A protein surface that mixes charged and nonpolar side chains poses a double problem: a binder must cover the greasy groups while finding partners for the polar ones it takes away from water. The site considered here, largely helix and loop, lies on a putative GNAT-family acetyltransferase from Streptococcus, and the binder was an antibody Fv. All structures and effects on binding were computed rather than measured, and may be mistaken.

Target sequence: MLYREIQDSDIERLEELYQKEKWTSFKSHMIQSLKDKSHWVIAEEDGNICGFARYITDGVLTVYLCELIVATDFRQQGIGRSLIQEIFSRHVGLRIDLASFNDDFYDRLSFRKIGSAYRNYGERNTDS

Starting design: VH: QVQLVQSGAEVKKPGASVKVSCKASGYSVSTLIIHWVRQAPGQGLEYMGWITIQYGKTNYAQKFQGRVTMTRDTSISTVYMEVRRLRSDDTAVYYCATLFMDFDVWGQGTLVTVSS VL: DIVMTQSPSSLSASVGDRVTITCRASQNIEWALHWYQHEPGKAPKLLIYAADRLKGGVTSRFSGSGSGTDFTLTISTLQPEDFATYYCLQLYGILHTFGGGTKVDIK

In silico complex, binder last:
């Protein structure tokens, strides 16, 4: 299992993984726009993307884990734990914060609930 | 699953150096942070520092700064811990370990004896 | 460095006793604390991780509690196989620190 940076050739497969988890807003053009504006860990074996994580960080205190997805066929093999450990090895000493939509998954990864998550959107402006 | 296998026991004289290896085998071992811990006879566990396998980043506990060097060879998933200018009080069993959440894997330990 | 003060340094107890061991951190470490059991000649064994979570396969006689600066390991009903030395380890800092250890002798 190789843990590596995102490549342009990954984008179509990443979209498939997002769609299978019903995260339908992550189409290829969105992933392309995010590619260089966030951090990615791609888990790959024999040319197959087995899972990935996307995160952002200030480099000082906090990693915010935006998405962590393990492909269905590769679950129960410790890939989720390894993706988290890869992030920690890149950013030793930083904490990882997230908003969970699957509490059981993160509980098994030894995360602890520290509060509630809230989401709102800014108003859309039309610029010329 | 993941195993850590260390090099064998060593006998050294004061002033010499020792280099202990820790080979990681199993799934996804490139993501590991390897921690080093020692125990001298009659003493408690003492934390020495860590190294990342993939990146070779290191950090050493203050007591060991300047005498300890950790390196790795990613091609064989092995880390090395070297103690220079050995003294008799460096006699200990040295362990490598993962120390990651409930994923807690330890090497078998390496006895290093420093005697004149 | 984060200092871990572990007490007592040793104790004697009978089979069946309830045993309590404490660690105090020099600063808030949230829940980043492990408890280990250690016998000479063997690698340390993880009992409790993240202050209060039981490692899989470890007997439920062991429990952990606390957060912040004060932590406790409890052995509910001491058994002959439980005489060993116990250590806390903080994992909050970039460098980790063991407590001084608690040797448990069975009377």
């Amino acid at each position: 299992m190789l843990y590596r940076e995102i490549q342009d050739s990954d984008i179509e497969r990443l979209e498939e993984l997002y769609q299978k988890e019903k995260w339908t807003s992550f189409k290829s053009h969105m992933i392309q726009s995010l590619k260089d504006k966030s951090h990615w860990v791609i888990a790959e074996e024999d040319g197959n993307i087995c899972g990935f994580a996307r995160y952002i960080t200030d480099g000082v205190l906090t990693v915010y884990l935006c998405e962590l997805i393990v492909a269905t066929d590769f679950r129960q093999q410790g890939i989720g734990r390894s993706l988290i450990q890869e992030i920690f090895s890149r950013h030793v000493g930083l904490r990882i914060d997230l908003a969970s939509f699957n509490d059981d998954f993160y509980d098994r990864l030894s995360f602890r609930k520290i509060g509630s998550a809230y989401r709102n959107y800014g108003e859309r402006n039309t610029d010329s | 699953q993941v195993q850590l296998v260390q090099s064998g026991a060593e006998v050294k004289k004061p002033g010499a150096s020792v280099k202990v290896s820790c080979k990681a085998s199993g799934y996804s071992v490139s993501t590991l942070i390897i921690h080093w811990v020692r125990q001298a006879p009659g003493q408690g566990l003492e934390y020495m520092g860590w190294i990342t396998i993939q990146y070779g980043k290191t950090n050493y506990a203050q007591k060991f700064q300047g005498r300890v060097t950790m390196t790795r060879d990613t091609s064989i998933s092995t880390v090395y811990m070297e103690v220079r200018r050995l003294r008799s009080d460096d006699t200990a069993v040295y362990y490598c370990a993962t120390l990651f959440m409930d994923f807690d894997v330890w090497g078998q330990g390496t006895l290093v004896t420093v005697s004149s | 460095d984060i200092v871990m003060t572990q007490s007592p340094s040793s104790l004697s107890a009978s089979v069946g006793d309830r045993v309590t061991i404490t660690c105090r951190a020099s600063q808030n470490i949230e829940w980043a604390l492990h408890w280990y059991q250690h016998e000479p000649g063997k690698a340390p064994k993880l009992l409790i991780y993240a202050a209060d979570r039981l490692k899989g396969g470890v007997t439920s006689r062991f429990s952990g509690s606390g957060s912040g600066t004060d932590f406790t390991l409890t052995i509910s009903t001491l058994q002959p196989e439980d005489f060993a030395t116990y250590y806390c380890l903080q994992l909050y800092g970039i460098l980790h620190t063991f407590g001084g250890g608690t040797k448990v002798d069975i009377k």

Binder residues carry H: for the heavy chain or L: for the light chain, and target residues have no prefix. Numbering is sequential along each chain.

## Trial 1

The starting design, the first running best, received H:Y27V and H:F100R. H:Y27 in CDR-H1 had only grazed M1, E45 and Q77, whereas H:F100 in CDR-H3 had rested against the helical residues R81, I84, Q85 and F88. The variant ranked far lower. No reliable pose emerged, so its contacts were unknown. Placing a cation on a partly nonpolar patch beside R81 was a plausible cause, though the valine may have contributed.

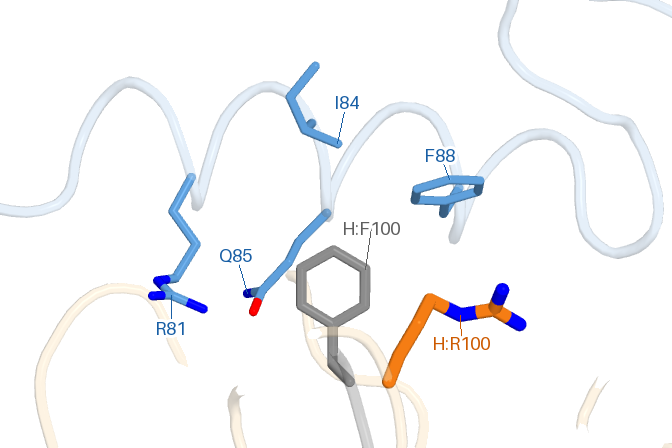
H:F100R is shown with R81, I84, Q85 and F88, the old side chain in gray, the new in orange and the target residues in blue. In every panel, a dashed line is a polar contact in that particular model; the description keeps to bonds found in a majority of the models.

## Trial 2

H:Y27R replaced the same peripheral tyrosine, and H:T52Y enlarged a CDR-H2 residue that lay against S89. The pair was predicted to impair binding. The arginine hydrogen-bonded to Q77, and the new tyrosine bonded to E86 while covering S89 and R90. However, neighboring H:Y55 lost its bonds to E86 and R90 and its contact with S89, suggesting that the two tyrosines competed for one surface.

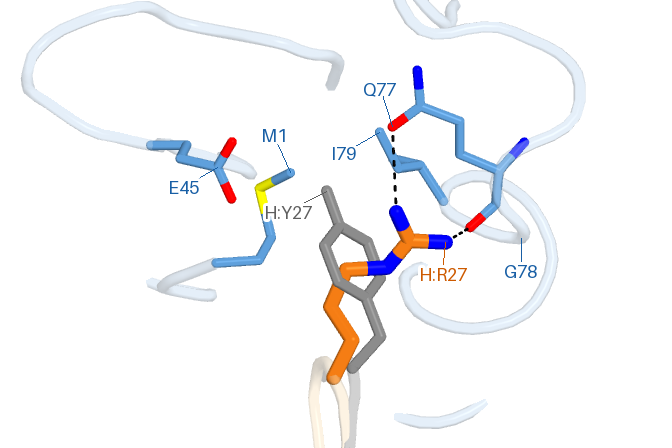
H:Y27R is shown near M1, E45 and Q77.

## Trial 3

H:L32F altered a CDR-H1 residue that skimmed Q85, and H:F100L removed the ring lying on R81, I84, Q85 and F88. By the score, the result was inferior to the running best. H:F32 now leaned on Q85, but H:L100 retained only F88. The smaller leucine probably left a gap for which the added ring could not compensate.

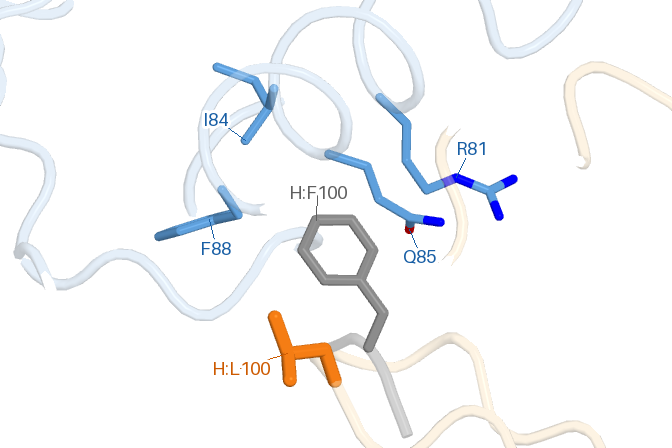
H:F100L is shown against R81, I84, Q85 and F88.

## Trial 4

Next came H:T31A and H:Y55Q. H:T31 in CDR-H1 had touched Y3, Q85 and E86, its backbone bonding to Q85. H:Y55 had covered S89 and R90 and hydrogen-bonded to E86 and R90. This design ranked far lower. Alanine lost Y3 and the bond to Q85, and glutamine scarcely reached S89 and R90. Both loops appeared to have loosened their hold on the helix.

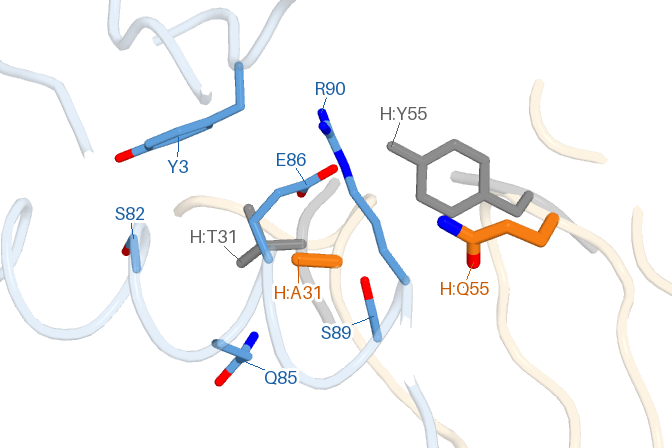
H:T31A and H:Y55Q are shown with Y3, Q85, E86, S89 and R90.

## Trial 5

H:T31A, trimming the threonine beside Y3, Q85 and E86, was now paired with H:D102S, which replaced a CDR-H3 aspartate salt-bridged to R81. The combination was inferior by the score. Alanine again lost Y3, and serine bonded to the R108 backbone in place of the bridge. Since the setback was milder than in trial 4, H:Y55Q may have added to that earlier loss, or H:D102S may have softened this one.

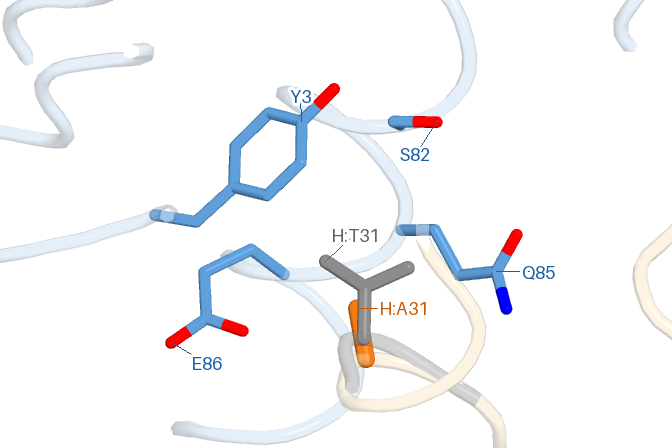
H:T31A is shown beside Y3, S82, Q85 and E86.

## Trial 6

H:T52D and L:Y49D introduced two carboxylates, one where threonine had met S89 and the other where a framework tyrosine had met S110. Together they were predicted to impair binding severely. The complex could not be modelled with confidence. Partly burying charges against neutral serines may have cost too much in lost hydration, but there were no contacts to support that explanation.

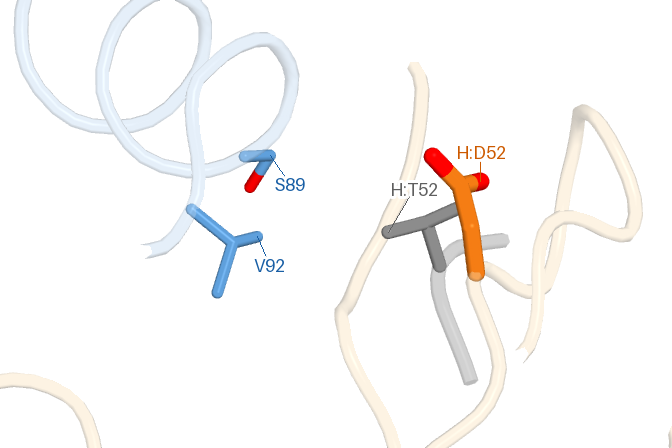
H:T52D is shown near S89 and V92.

## Trial 7

The starting design next received H:S28D and H:Y55H. H:S28 in CDR-H1 had touched and hydrogen-bonded to Y3, while H:Y55 had engaged E86, S89 and R90. The variant ranked higher and became the running best, carrying both mutations forward.

Aspartate kept Y3 and added packing and a hydrogen bond with S82. Histidine gave up the bond to R90 but preserved the one to E86, and its ring still covered S89 and R90. Elsewhere, the H:T31 side chain bonded to Q85, and H:Q54 to the Y3 backbone. A carboxylate can accept bonds from two hydroxyls at once, so the wider polar network was a likely source of the gain.

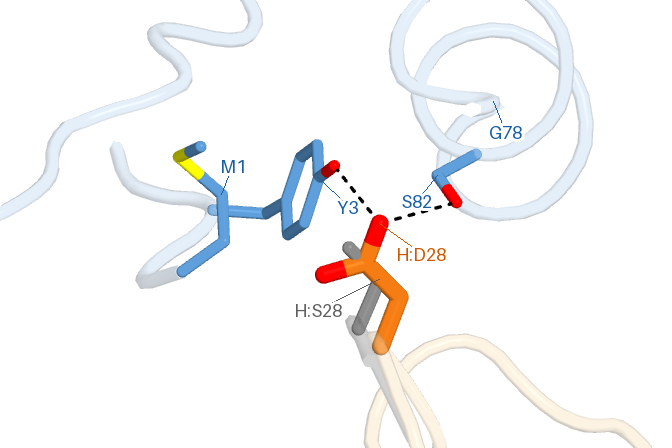
H:S28D is shown with M1, Y3, G78 and S82.

## Trial 8

H:L32T changed the leucine at the edge of Q85, and H:F103M replaced a CDR-H3 ring that lay against R81. The design was inferior by the score to the new running best. Threonine remained marginal, and methionine only brushed R81 and Q85. A flexible chain probably supported the arginine less well than a flat ring had.

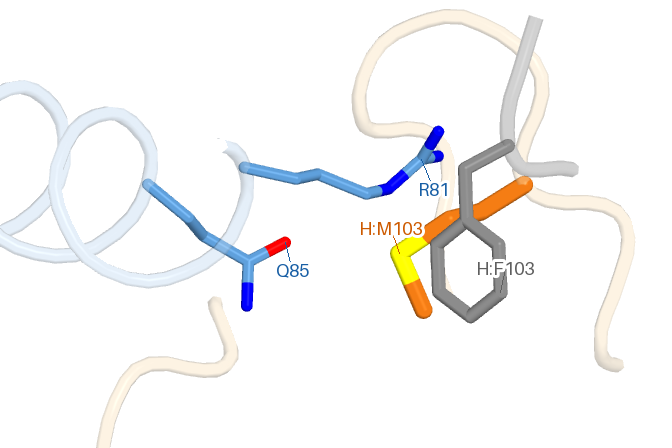
H:F103M is shown beside R81 and Q85.

## Trial 9

H:Y27M was combined with H:I33N in CDR-H1. The tyrosine had no persistent target contact in the running best, and the isoleucine sat against S89. A large impairment of binding was predicted. Methionine reached Q77 and asparagine hydrogen-bonded to S89, while L:Y49 lost S110. The new bond may have been a poor exchange for nonpolar bulk, although the contacts did not explain so large a drop.

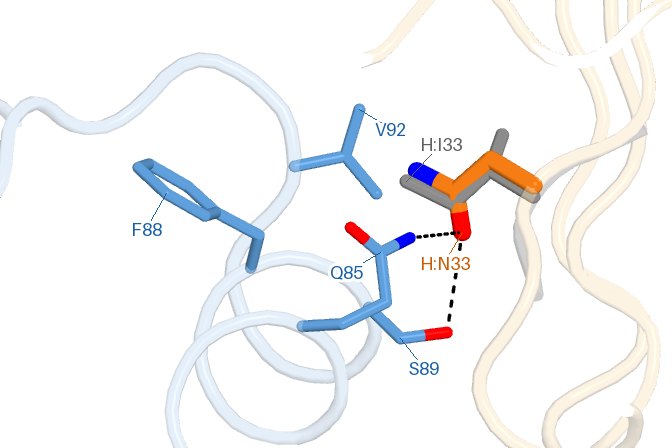
H:I33N is shown among Q85, F88, S89 and V92.

## Trial 10

H:T31V removed a hydroxyl from the residue that bonded to Q85 and touched Y3 and E86, while H:I33T placed one where isoleucine met S89. The variant ranked lower. Valine fitted against Y3, S82, Q85 and E86 without the hydrogen bond, and H:T33 hardly reached S89. The result was consistent with a need for a hydroxyl at H:31, nonpolar bulk at H:33, or both.

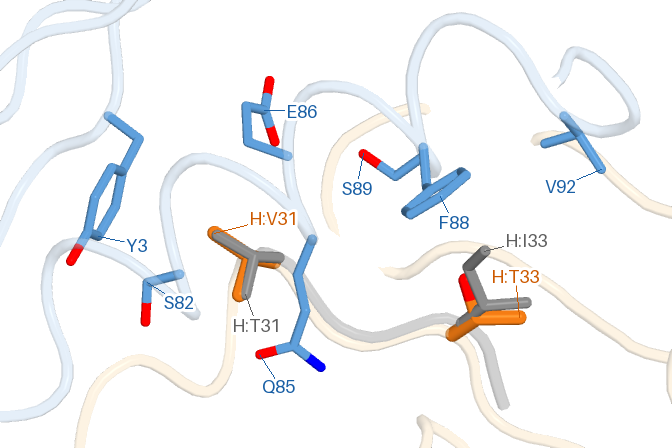
H:T31V and H:I33T are shown with Y3, S82, Q85, E86 and S89.

## Trial 11

H:L32S and H:F100Q made two nonpolar positions polar. The leucine had grazed Q85, and the phenylalanine had covered R81, Q85 and F88. These mutations were predicted to impair binding. Serine bonded to Q85, but H:T31 lost its own bond to that residue, and glutamine kept only Q85 of the ring's partners. As with leucine in trial 3, reduced coverage of the helix by H:100 was a likely cost.

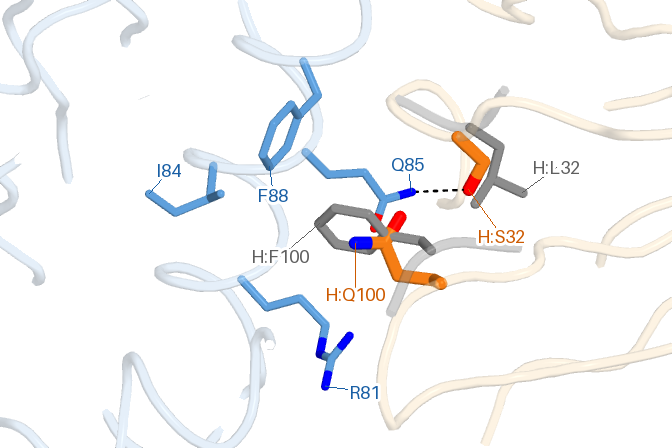
H:F100Q and H:L32S are shown with R81, I84, Q85 and F88.

## Trial 12

H:H55Y restored tyrosine where histidine engaged E86, S89 and R90, and L:H96F changed a CDR-L3 residue with no lasting target contact. The design ranked about level with the running best, which was retained. Tyrosine regained its bond to R90, H:Q54 lost its bond to the Y3 backbone, and L:F96 found no steady partner. Either ring thus seemed acceptable at H:55. This hinted that H:S28D had mattered more in trial 7, though the light-chain mutation clouded the comparison.

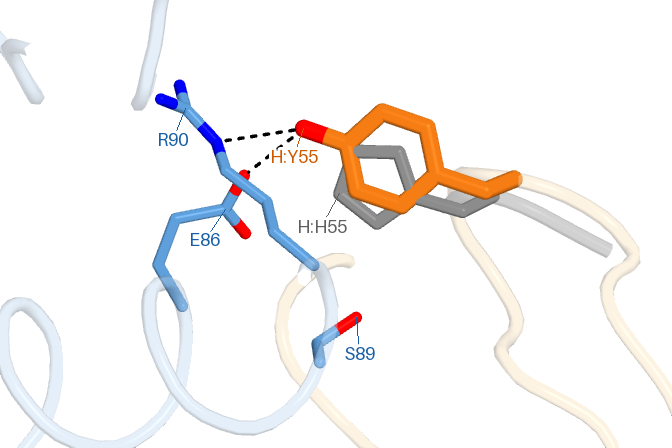
H:H55Y is shown against E86, S89 and R90.

## Trial 13

H:D102P and L:I94P put a proline into the third CDR of each chain. The aspartate had formed the salt bridge with R81, and the isoleucine had lain just within reach of V92. The variant was superior by the score, and both prolines joined the running best.

H:P102 only skirted R108 and S110, while L:P94 settled against G93. H:I33 gained contact with V92, and H:F100 with L109. H:M101 exchanged its packing on F88, L109 and S110 for a bond from its backbone to S110. Because proline restricts the backbone, one or both loops may have adopted a shape that seated other residues well enough to outweigh the lost bridge.

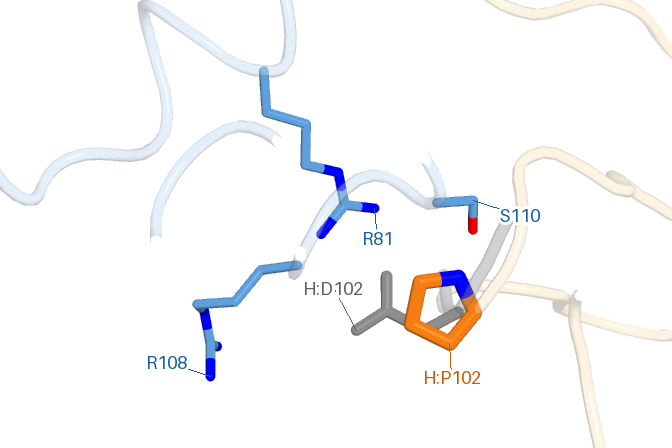
H:D102P is shown near R81, R108 and S110.

## Trial 14

H:K57R replaced a CDR-H2 lysine bonded to the R90 backbone, and H:F103I replaced the ring that now touched both R81 and L109. The design ranked far lower than the running best. Arginine preserved the backbone bond, but isoleucine held only R81. H:I33 also lost V92, and H:M101 its bond to S110. A branched side chain at H:103 may have unsettled CDR-H3, although an effect of the arginine could not be excluded.

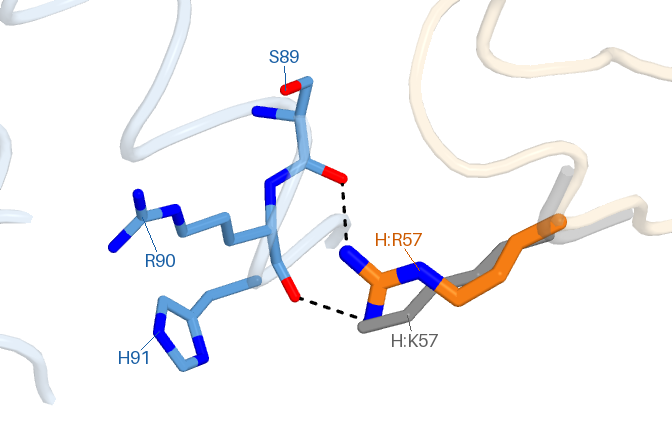
H:K57R is shown beside S89, R90 and H91.

## Trial 15

H:Y27F took a hydroxyl from a ring loosely adjoining M1, Q77 and I79, and H:F103Y added one to the ring on R81 and L109. By the score, the variant was greatly inferior. H:F27 lay against Q77 and G78, while H:Y103 lost L109. H:I33 parted from V92, and L:P94 from G93. The space near L109 perhaps could not accommodate a hydroxyl, but the original H:Y27 may also have supported its own loop.

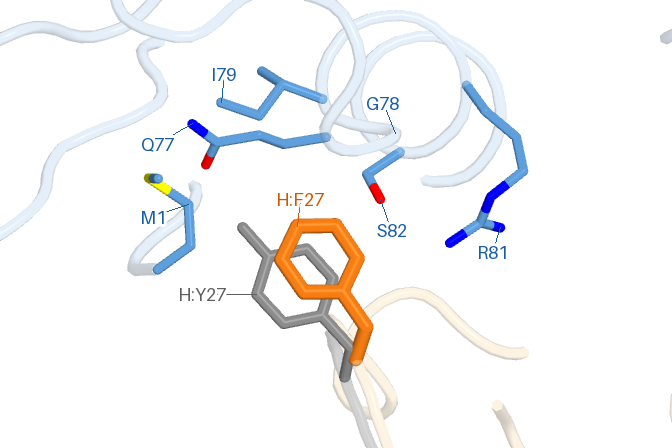
H:Y27F is shown with M1, Q77, G78 and I79.

## Trial 16

L:G93S and L:P94S changed adjacent CDR-L3 residues. The glycine had brushed the target's G93, and the proline had rested against it. The two serines were predicted to impair binding. L:S93 made no stable contact, and L:S94 only grazed V92 and G93. In the heavy chain, H:M101 lost its bond to S110 and H:F103 lost L109. Glycine and proline both have unusual backbone preferences, so replacing them may have reshaped the loop and shifted the Fv.

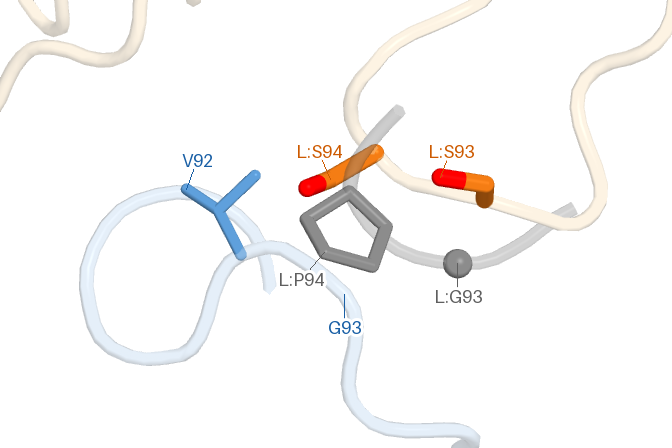
L:P94S and L:G93S are shown with the target's V92 and G93.

## Trial 17

H:D28N neutralized the aspartate bonded to Y3 and S82, and L:A50L enlarged a CDR-L2 residue whose backbone bonded to R112. This design ranked lower. Both positions kept those bonds, and leucine took up contact with S110 as L:Y49 lost it. Weaker hydrogen bonds from a neutral amide, or displacement of the tyrosine, could have accounted for the decline.

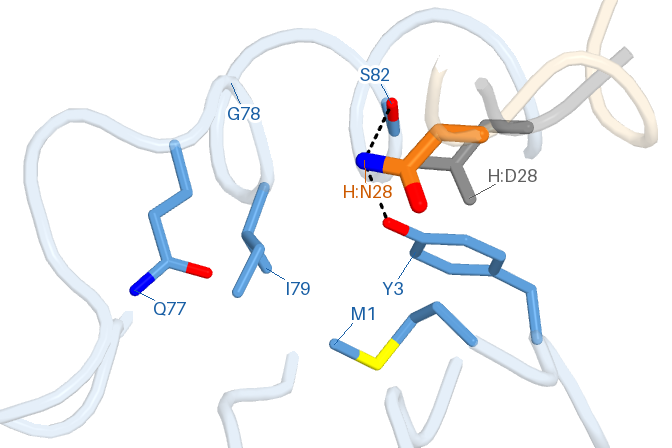
H:D28N is shown near Y3, Q77 and S82.

## What the target wants

The overall best was the design from trial 13, carrying H:S28D, H:Y55H, H:D102P and L:I94P. It ranked far higher than the start, and its interface was predicted with confidence.

Final design: VH: QVQLVQSGAEVKKPGASVKVSCKASGYDVSTLIIHWVRQAPGQGLEYMGWITIQHGKTNYAQKFQGRVTMTRDTSISTVYMEVRRLRSDDTAVYYCATLFMPFDVWGQGTLVTVSS VL: DIVMTQSPSSLSASVGDRVTITCRASQNIEWALHWYQHEPGKAPKLLIYAADRLKGGVTSRFSGSGSGTDFTLTISTLQPEDFATYYCLQLYGPLHTFGGGTKVDIK

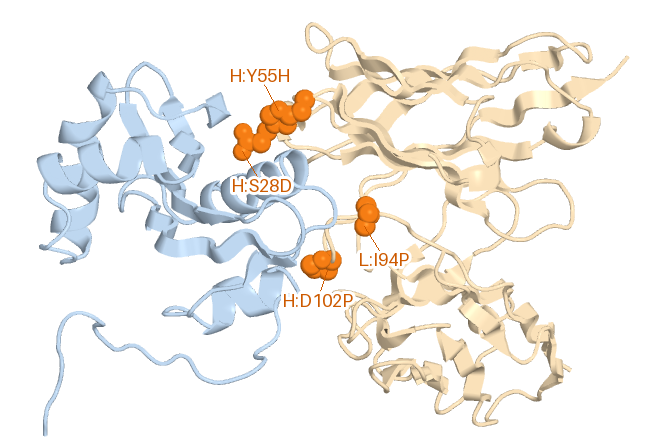
The final complex is shown with the target in pale blue, the binder in pale orange and the side chains that differ from the start as orange spheres.

Because mutations came in pairs, preferences at single positions remained inferences. At the center, the predictions favored phenylalanine at H:100, covering R81, I84, Q85, F88 and L109, and at H:103, against R81 and L109. They also favored nonpolar bulk at H:33, beside F88, S89 and V92. Around this core they preferred closely matched polar groups: a carboxylate at H:28 for Y3 and S82, threonine at H:31 for Q85, and a hydrogen-bonding ring at H:55 for E86. The prolines at H:102 and L:94 were favored together, even at the price of a salt bridge. L:W31, L:Y49, L:A50 and L:D52 held the target loop from S110 to I114 in the model.

The predictions disfavored designs that replaced either central phenylalanine, made H:33 polar, crowded H:52 or L:50, or put acids at H:52 and L:49. Every variant lacking H:Y27 or H:L32 also ranked lower, despite the sparse contacts of those residues. On the whole, the predictions favored an added hydrogen bond where the surrounding packing was preserved or made up elsewhere.